# Fitting a helical minibinder to a TTHB210-like domain

A glutamate, set between a histidine and a glycine on a surface loop, was the landmark of the site. It belonged to the target, a TTHB210-like domain-containing protein from Pseudomonadota. All structures and binding outcomes described here were computed, and none was measured.

Target sequence: MIHVCRTIAVSLLFGLTTSAIAATENLPLASTLPADVVKISPVVPAMGEHWANPKDLPLGPIYGVSEGRVIFLEFMIDRDTLAKGTSFTDLKSKAGIPLPSVEHVDFDWEPDGHEGYTVPHYDIHLYFVPHNEHMAIKP

Starting binder, 68 residues: QEDEDEREMKKLFEEIKAFAKKKGQDVSSFADAFKFLAENFSDPEARELFQRYYAIMERRARKRRRRQ

Folding the sequences together gives this model.
Amino acid sequence: MIHVCRTIAVSLLFGLTTSAIAATENLPLASTLPADVVKISPVVPAMGEHWANPKDLPLGPIYGVSEGRVIFLEFMIDRDTLAKGTSFTDLKSKAGIPLPSVEHVDFDWEPDGHEGYTVPHYDIHLYFVPHNEHMAIKP
Amino acid sequence: QEDEDEREMKKLFEEIKAFAKKKGQDVSSFADAFKFLAENFSDPEARELFQRYYAIMERRARKRRRRQ
């Protein structure tokens, strides 16, 4: 009884550690993205680099990259398209490889009307890493 | 920092207009600039300009989100 209980507790603790290591190691390498997916920005604070096939812009998919690994999937949807009631079904990666589980989603309003730089839109970020981790990213 | 981003964006827009003019195009807005650069992404100059534009855009968006 006592030996079995201690063994189970050690296994549970080791299992938690294994899950954390597996999640980190499951971040795809940016080098495995399709050849037409290219770096489209330098390191942006709290986000990393943005990579995409430019022909997929502005909608996406857009891939966030930090230290050579994919940390998010992004889509950009303009306000006027949403106001028309257009449905976007089956939004997904075009990477051709499995992506990790989504850790959290940011749905960010980007009005952009200052000096007319871009049309108003939402950025939808599907992060594969915790919020505190990506918020620490520096150029 | 907001003043610096605005100055950088204005300078960048003039660089994009000059690049577009060399390709026989007039670019009159940042929306047109974004589309033009994406369509010309095989050109290294267009790629560099696009990357700078995208980084400034994202940096400015991040500052707006920090406001509480």

Each round made one or more substitutions in the parent, the best binder up to that point, and was judged against it.

## The binder's helices and the target's glutamate loop

Round 1 changed Arg60 to Lys in helix 3. The starting binder had no reliable placement on the target, so none of its residues had assignable partners. The substitution was predicted to be harmless, and the parent stayed. Lys60 lay against target His114, with no evident advantage.

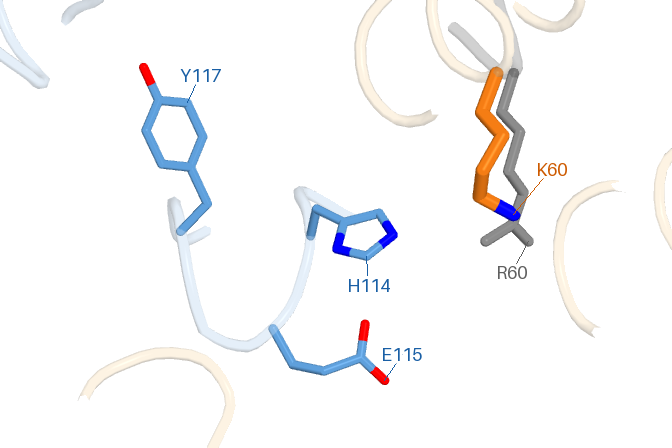
Arg60 to Lys near target His114, Glu115 and Tyr117, with the old side chain gray, the new one orange and target residues blue. Only one of the repeated predictions is pictured each time, with dashes for its possible hydrogen bonds; the text follows the consensus of the predictions, so the two can differ.

Round 2 tried Ala31 to Asp in helix 2. The predicted effect was neutral, and it was not kept. The binder still had no settled position.

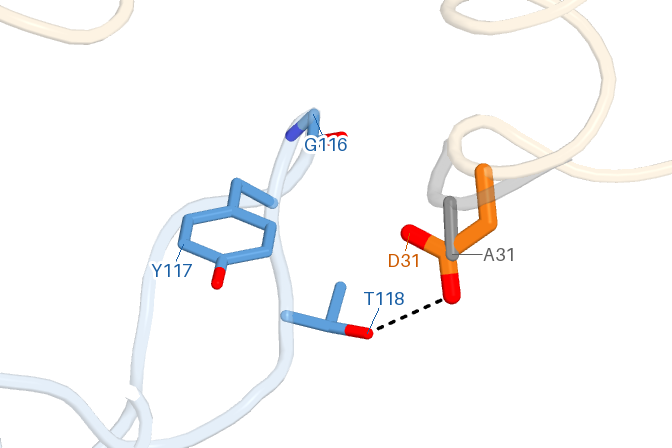
Ala31 to Asp, with target Gly116, Tyr117 and Thr118.

Round 3 combined Phe41 to Met, in a binder loop, with Ala61 to Arg and Arg64 to Phe in helix 3. The set was predicted to be harmful and was dropped. No dependable contacts emerged to explain why.

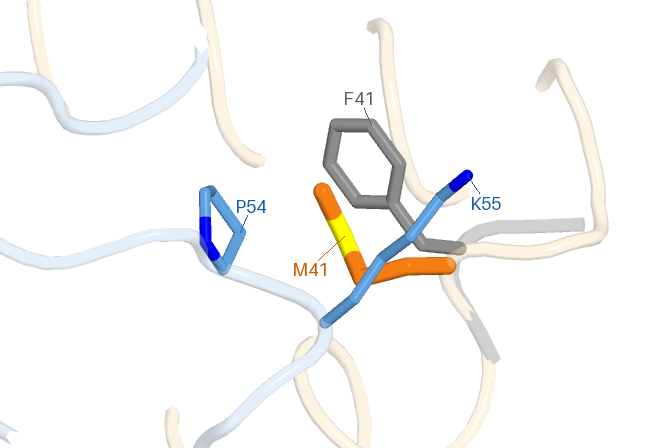
Phe41 to Met near target Pro54 and Lys55, with the old binder overlaid on the new pose.

Round 4 changed Glu6 to Pro in helix 1. Predicted to be harmful, it was discarded. Placement remained uncertain, but proline lacks a backbone amide hydrogen and may have disturbed the helix.

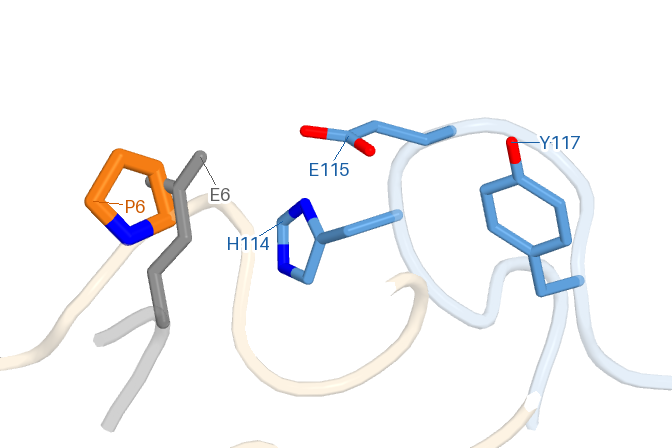
Glu6 to Pro, with target His114, Glu115 and Tyr117.

Round 5 added a hydroxyl in helix 2 through Phe30 to Tyr. This was predicted to be helpful and gave a new parent. Tyr30 rested on target Gly116 and Tyr117, perhaps because a polar-tipped ring suited that loop.

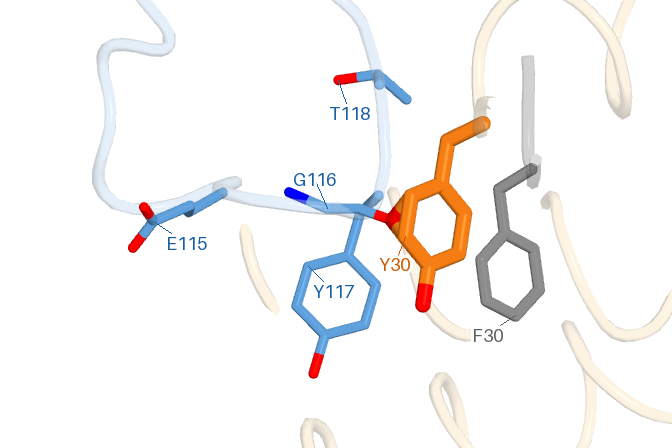
Phe30 to Tyr beside target Glu115 through Thr118.

Round 6 changed Tyr53 to Phe in helix 3, where the tyrosine had hydrogen-bonded to the backbone of target Tyr117. The substitution was predicted to help and was carried forward. Phe53 packed against target Glu115 and Gly116, and its neighbours rearranged. Binder Met9 moved from target Tyr117 to Glu115, and binder Tyr30 left its earlier partners. Binder Phe34 reached target Gly116, while binder Ala31 formed a backbone-to-backbone hydrogen bond with target Glu115. Giving up the hydroxyl apparently let the loop seat better.

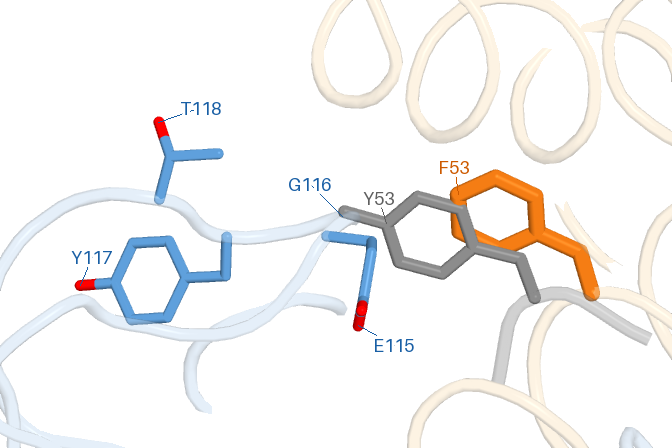
Tyr53 to Phe beside target Glu115 through Thr118.

## The hydrophobic patch and the loop backbone

Round 7 made Phe41 to Tyr, Arg60 to Lys and Ala61 to Val. Phe41 had covered target Val38, Ile40 and Pro54, Arg60 had formed a salt bridge with target Glu115, and Ala61 had grazed target Glu110 and His114. The combination was predicted to be very harmful and was rejected. Tyr41 added a hydrogen bond to the target Lys39 backbone and Val61 met target Glu110, but Lys60 lost the salt bridge. Binder Ala31, Arg64 and Arg65 also lost polar links to target Glu115, Gly113 and Glu110, respectively. Those losses may have outweighed the gains, though no single substitution could be blamed.

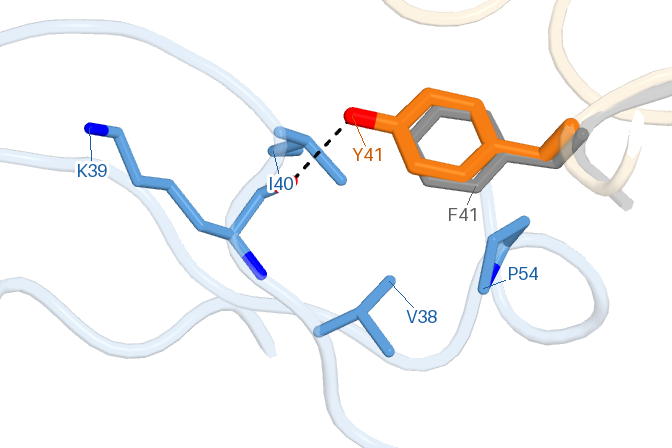
Phe41 to Tyr, with target Val38, Lys39, Ile40 and Pro54.

Round 8 repeated Ala31 to Asp, the alanine now being bonded through its backbone to target Glu115. It was predicted to be harmless, leaving the parent unchanged. Asp31 hydrogen-bonded to target Thr118 and the backbone of Gly116 and Tyr117, possibly just offsetting the lost bond and the cost of desolvating a charge.

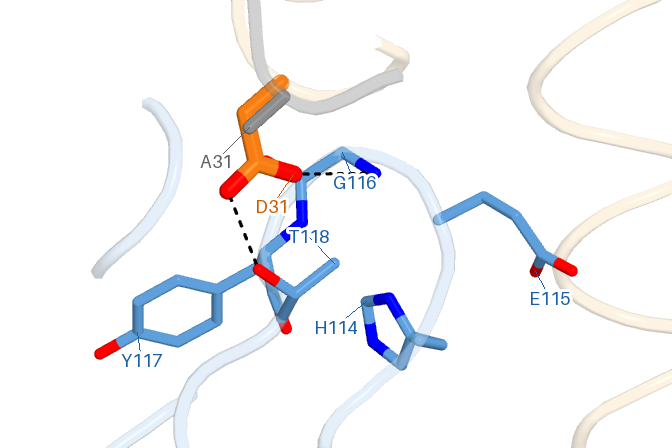
Ala31 to Asp beside target His114 through Thr118.

Round 9 joined Tyr30 to Phe, Ala61 to Phe and Arg66 to Ile. Tyr30 had leaned on target Glu115, while Ala61 had only brushed target Glu110 and His114, and Arg66 target Met135. The set was predicted to be severely harmful and was abandoned. The binder lost its defined placement, plausibly from undoing round 5 or crowding position 61.

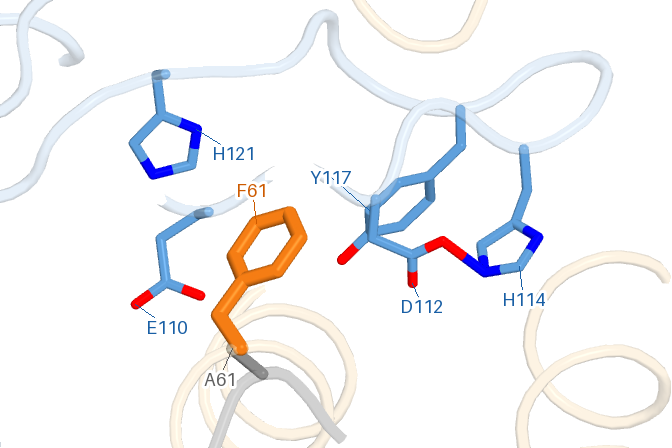
Ala61 to Phe, with target Glu110, Asp112, His114, Tyr117 and His121.

Round 10 made Tyr30 to Asn, Phe34 to Arg and Ala38 to Met in helix 2, plus Met57 to Asn in helix 3. On the target, the tyrosine had contacted Glu115, the phenylalanine Leu57 and Gly116, the alanine Pro54 faintly, and the methionine His114. Great harm was predicted, and the parent stood. No reliable complex remained, probably because so much packing surface became polar, though the substitutions were not separated.

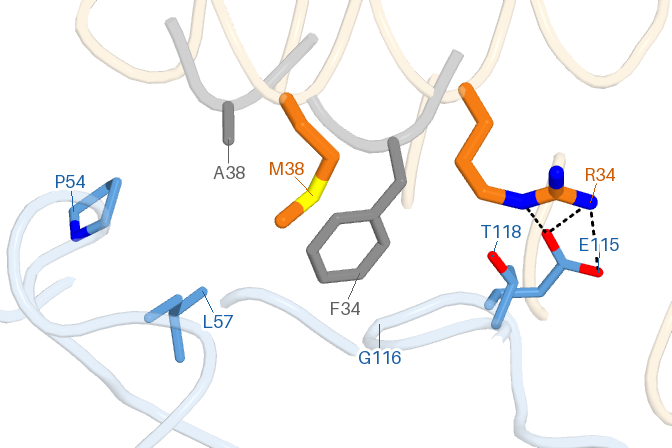
Phe34 to Arg and Ala38 to Met, with target Pro54, Leu57, Glu115 and Gly116.

## Nonpolar surfaces along helix 3

Round 11 changed Arg62 to Phe, where the arginine had lain on target Ala46. Predicted to be helpful, it entered the parent. Phe62 spread across target Pro45, Ala46 and Met135, although binder Ala31 lost its backbone bond. This nonpolar surface likely suited a ring better than a charge.

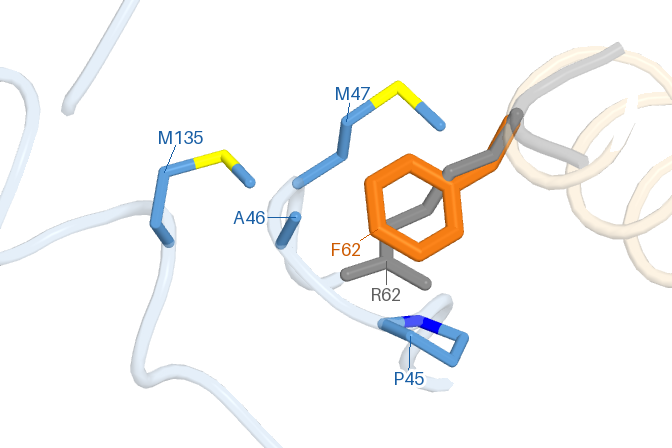
Arg62 to Phe, with target Pro45, Ala46, Met47 and Met135.

Round 12 tested Phe50 to Asn, removing a ring seated on target Ile40 and Leu57. This was predicted to be highly harmful and was not retained. The binder could no longer be placed with confidence, suggesting that Phe50 was a hydrophobic anchor that a small amide could not replace.

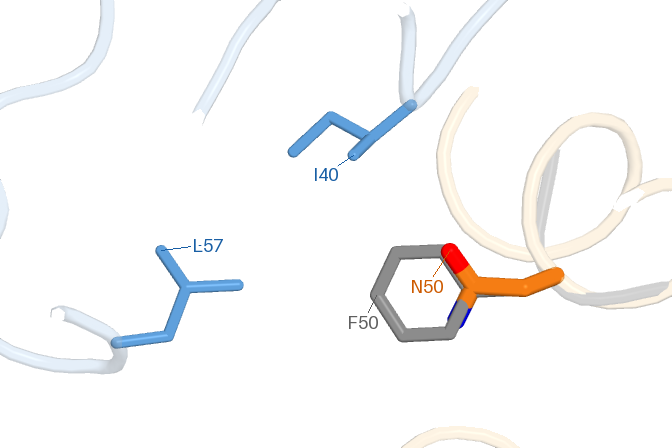
Phe50 to Asn, with target Ile40 and Leu57.

Round 13 changed Phe62 to Tyr at its contact with target Pro45, Ala46 and Met135. The hydroxyl was predicted to be harmless, and Phe62 stayed. Tyr62 held Pro45 and Ala46 without Met135, so either ring seemed adequate.

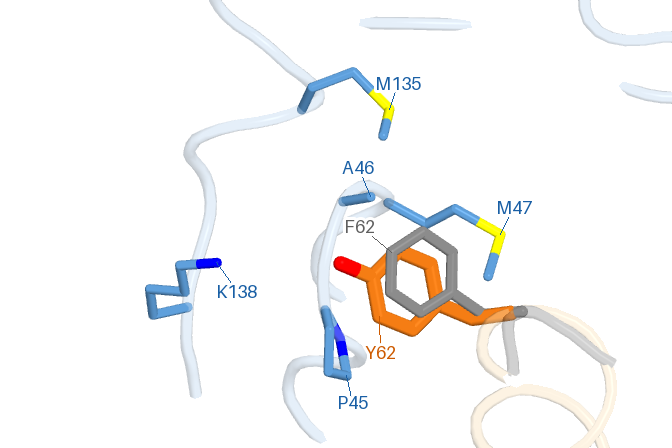
Phe62 to Tyr, with target Pro45, Ala46, Met47, Met135 and Lys138.

## Polar contacts across the site

Round 14 returned to Ala31 to Asp, with the alanine now only skimming target Glu115 and Gly116. Here it was predicted to be helpful and was adopted. Asp31 hydrogen-bonded to the target backbone at Gly116, Tyr117 and Thr118, and to the Thr118 side chain. Binder Met57 gained target Glu115, while binder Phe62 lost target Pro45 and binder Arg64 lost target Gly113 and Glu115. Unlike in round 8, position 31 had no backbone bond to surrender, which may explain the difference.

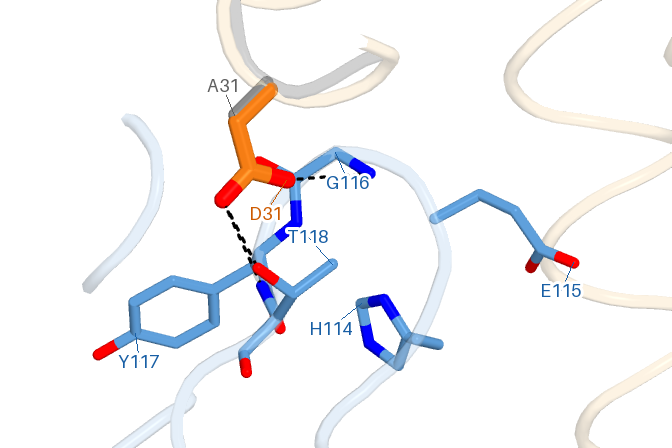
Ala31 to Asp, with the target loop from His114 to Thr118.

Round 15 tried Glu58 to Gln in helix 3. The glutamate had sat on target Val44 and His50, near the like charge of target Glu74. No real change was predicted, and the parent remained. Gln58 kept the same packing, so the repulsion had probably cost little.

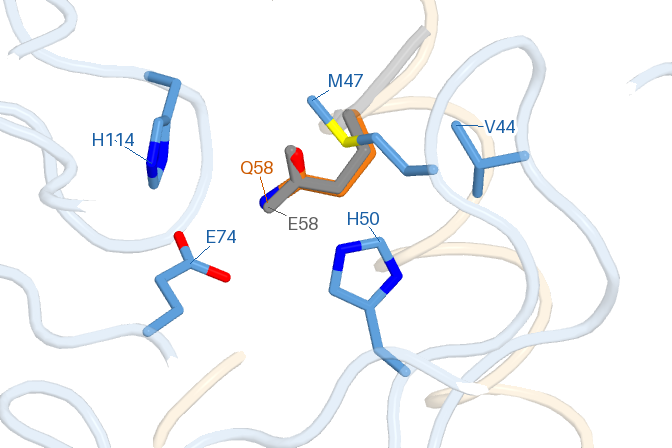
Glu58 to Gln, with target Val44, Met47, His50 and Glu74.

Round 16 grouped Glu58 to Gln with Arg60 to Lys, Ala61 to Val and Lys63 to Leu. Glu58 had sat as before, Arg60 had paired with target Glu115, Ala61 had scarcely reached target Glu110, and Lys63 had lacked a steady partner. Together they were predicted to be helpful, and all were kept. Gln58 and Lys60 preserved the old packing and salt bridge, Val61 met target His114, and Leu63 stayed free. Binder Asp31 and Phe62 gained packing on target Tyr117 and Pro45, respectively, though binder Glu6 approached the like-charged target Glu115. A closer fit may have contributed, but no substitution could take sole credit.

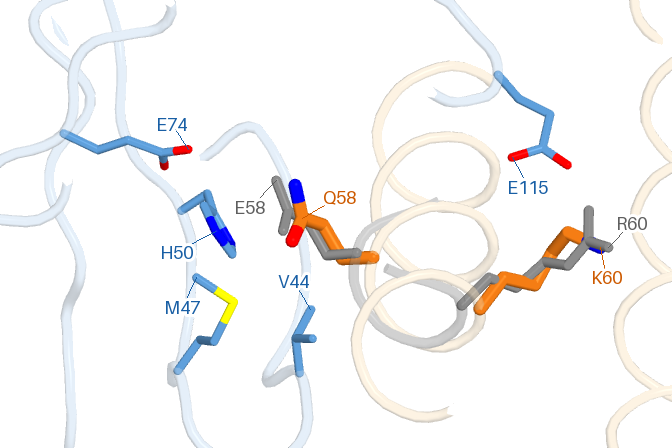
Glu58 to Gln and Arg60 to Lys, with target Val44, His50, Glu74 and Glu115.

Round 17 combined Phe41 to Tyr with Arg47 to Ser and Ala55 to Gly, the latter two in helix 3. Phe41 had covered target Val38, Ile40 and Pro54, Arg47 had made no lasting contact, and Ala55 had touched target Pro42. The trio was predicted to help and became the parent. Tyr41 kept its packing and bonded to the target Lys39 backbone, Ser47 stayed clear, and Gly55 grazed target Ser41, Pro42 and Val44. Binder Gln51 gained packing on target Lys39, while binder Asp31 lost its packing on target Tyr117. The new bond or the smaller residue at 55 may have improved the fit. Every substitution rejected in round 7 was now present, suggesting that their effects depended on context.

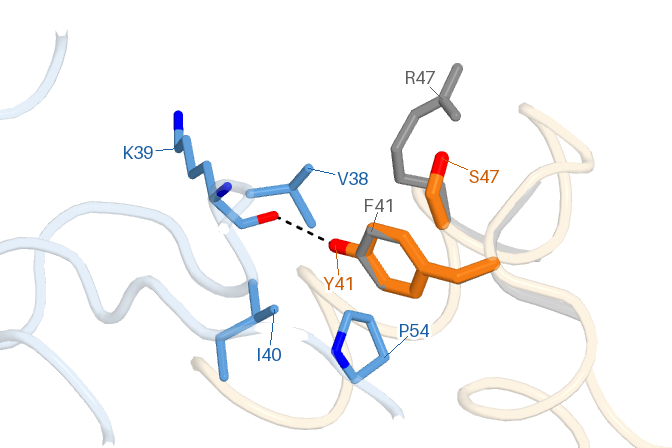
Phe41 to Tyr and Arg47 to Ser, with target Val38, Lys39, Ile40 and Pro54.

Round 18 changed Asp31 to Phe, where the aspartate had hydrogen-bonded along target Gly116 to Thr118. It was predicted to be strongly harmful and was set aside. Phe31 lay on target Gly116 and Tyr117 without those bonds. Binder Gln58 gained target Met47, but binder Phe53, Lys60 and Phe62 lost packing on target Gly116, Glu115 and Met135, respectively. The bulky ring probably pushed the interface out of register.

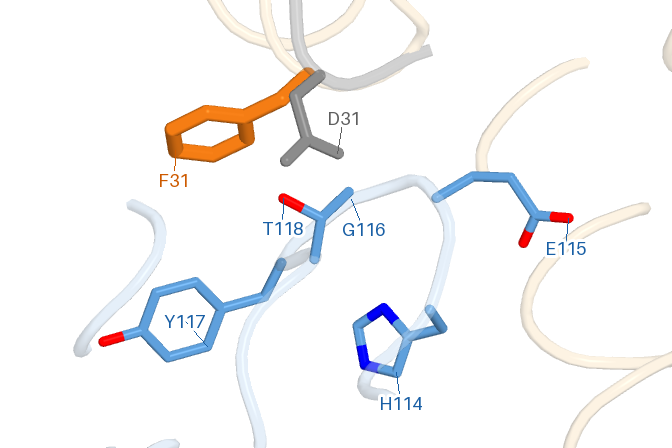
Asp31 to Phe beside target His114 through Thr118.

## The whole interface

The best design came from round 17 and was predicted to bind far better than the start.

Final binder: QEDEDEREMKKLFEEIKAFAKKKGQDVSSYDDAFKFLAENYSDPEASELFQRFYGIMQRKVFLRRRRQ

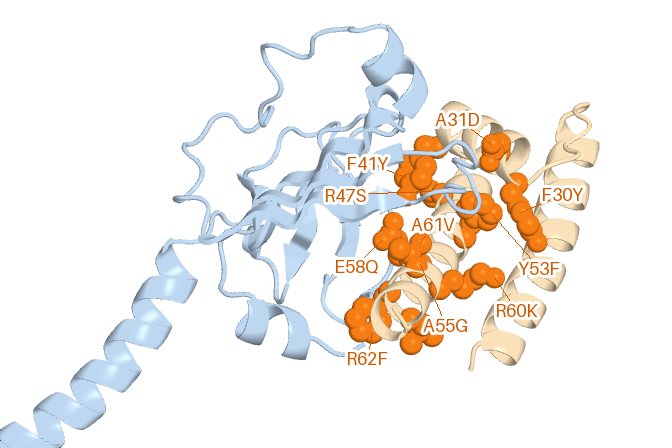
The final complex, with the target pale blue, the binder pale orange and side chains that differ from the start as orange spheres.

At the target's Glu115 loop, the predictions favored a small hydrogen-bond acceptor, Asp, at binder position 31, once its surroundings were established. They also favored Tyr at 30 and Phe at 53, so the value of a ring hydroxyl depended on its location. The target's hydrophobic patch of Val38, Ile40, Pro54 and Leu57 was covered by binder aromatics at 34, 41 and 50, with the clearest evidence for Phe50. The target surface around Pro45 and Ala46 preferred Phe or Tyr at binder position 62.

Binder Lys60, Arg64 and Arg65 supplied positive charge to the target's acidic Glu115, Glu110, Asp108 and Asp123, although none of these charges was removed alone. The predictions argued against proline at binder position 6, a bulky ring at 31, and polar replacements for the hydrophobic anchors.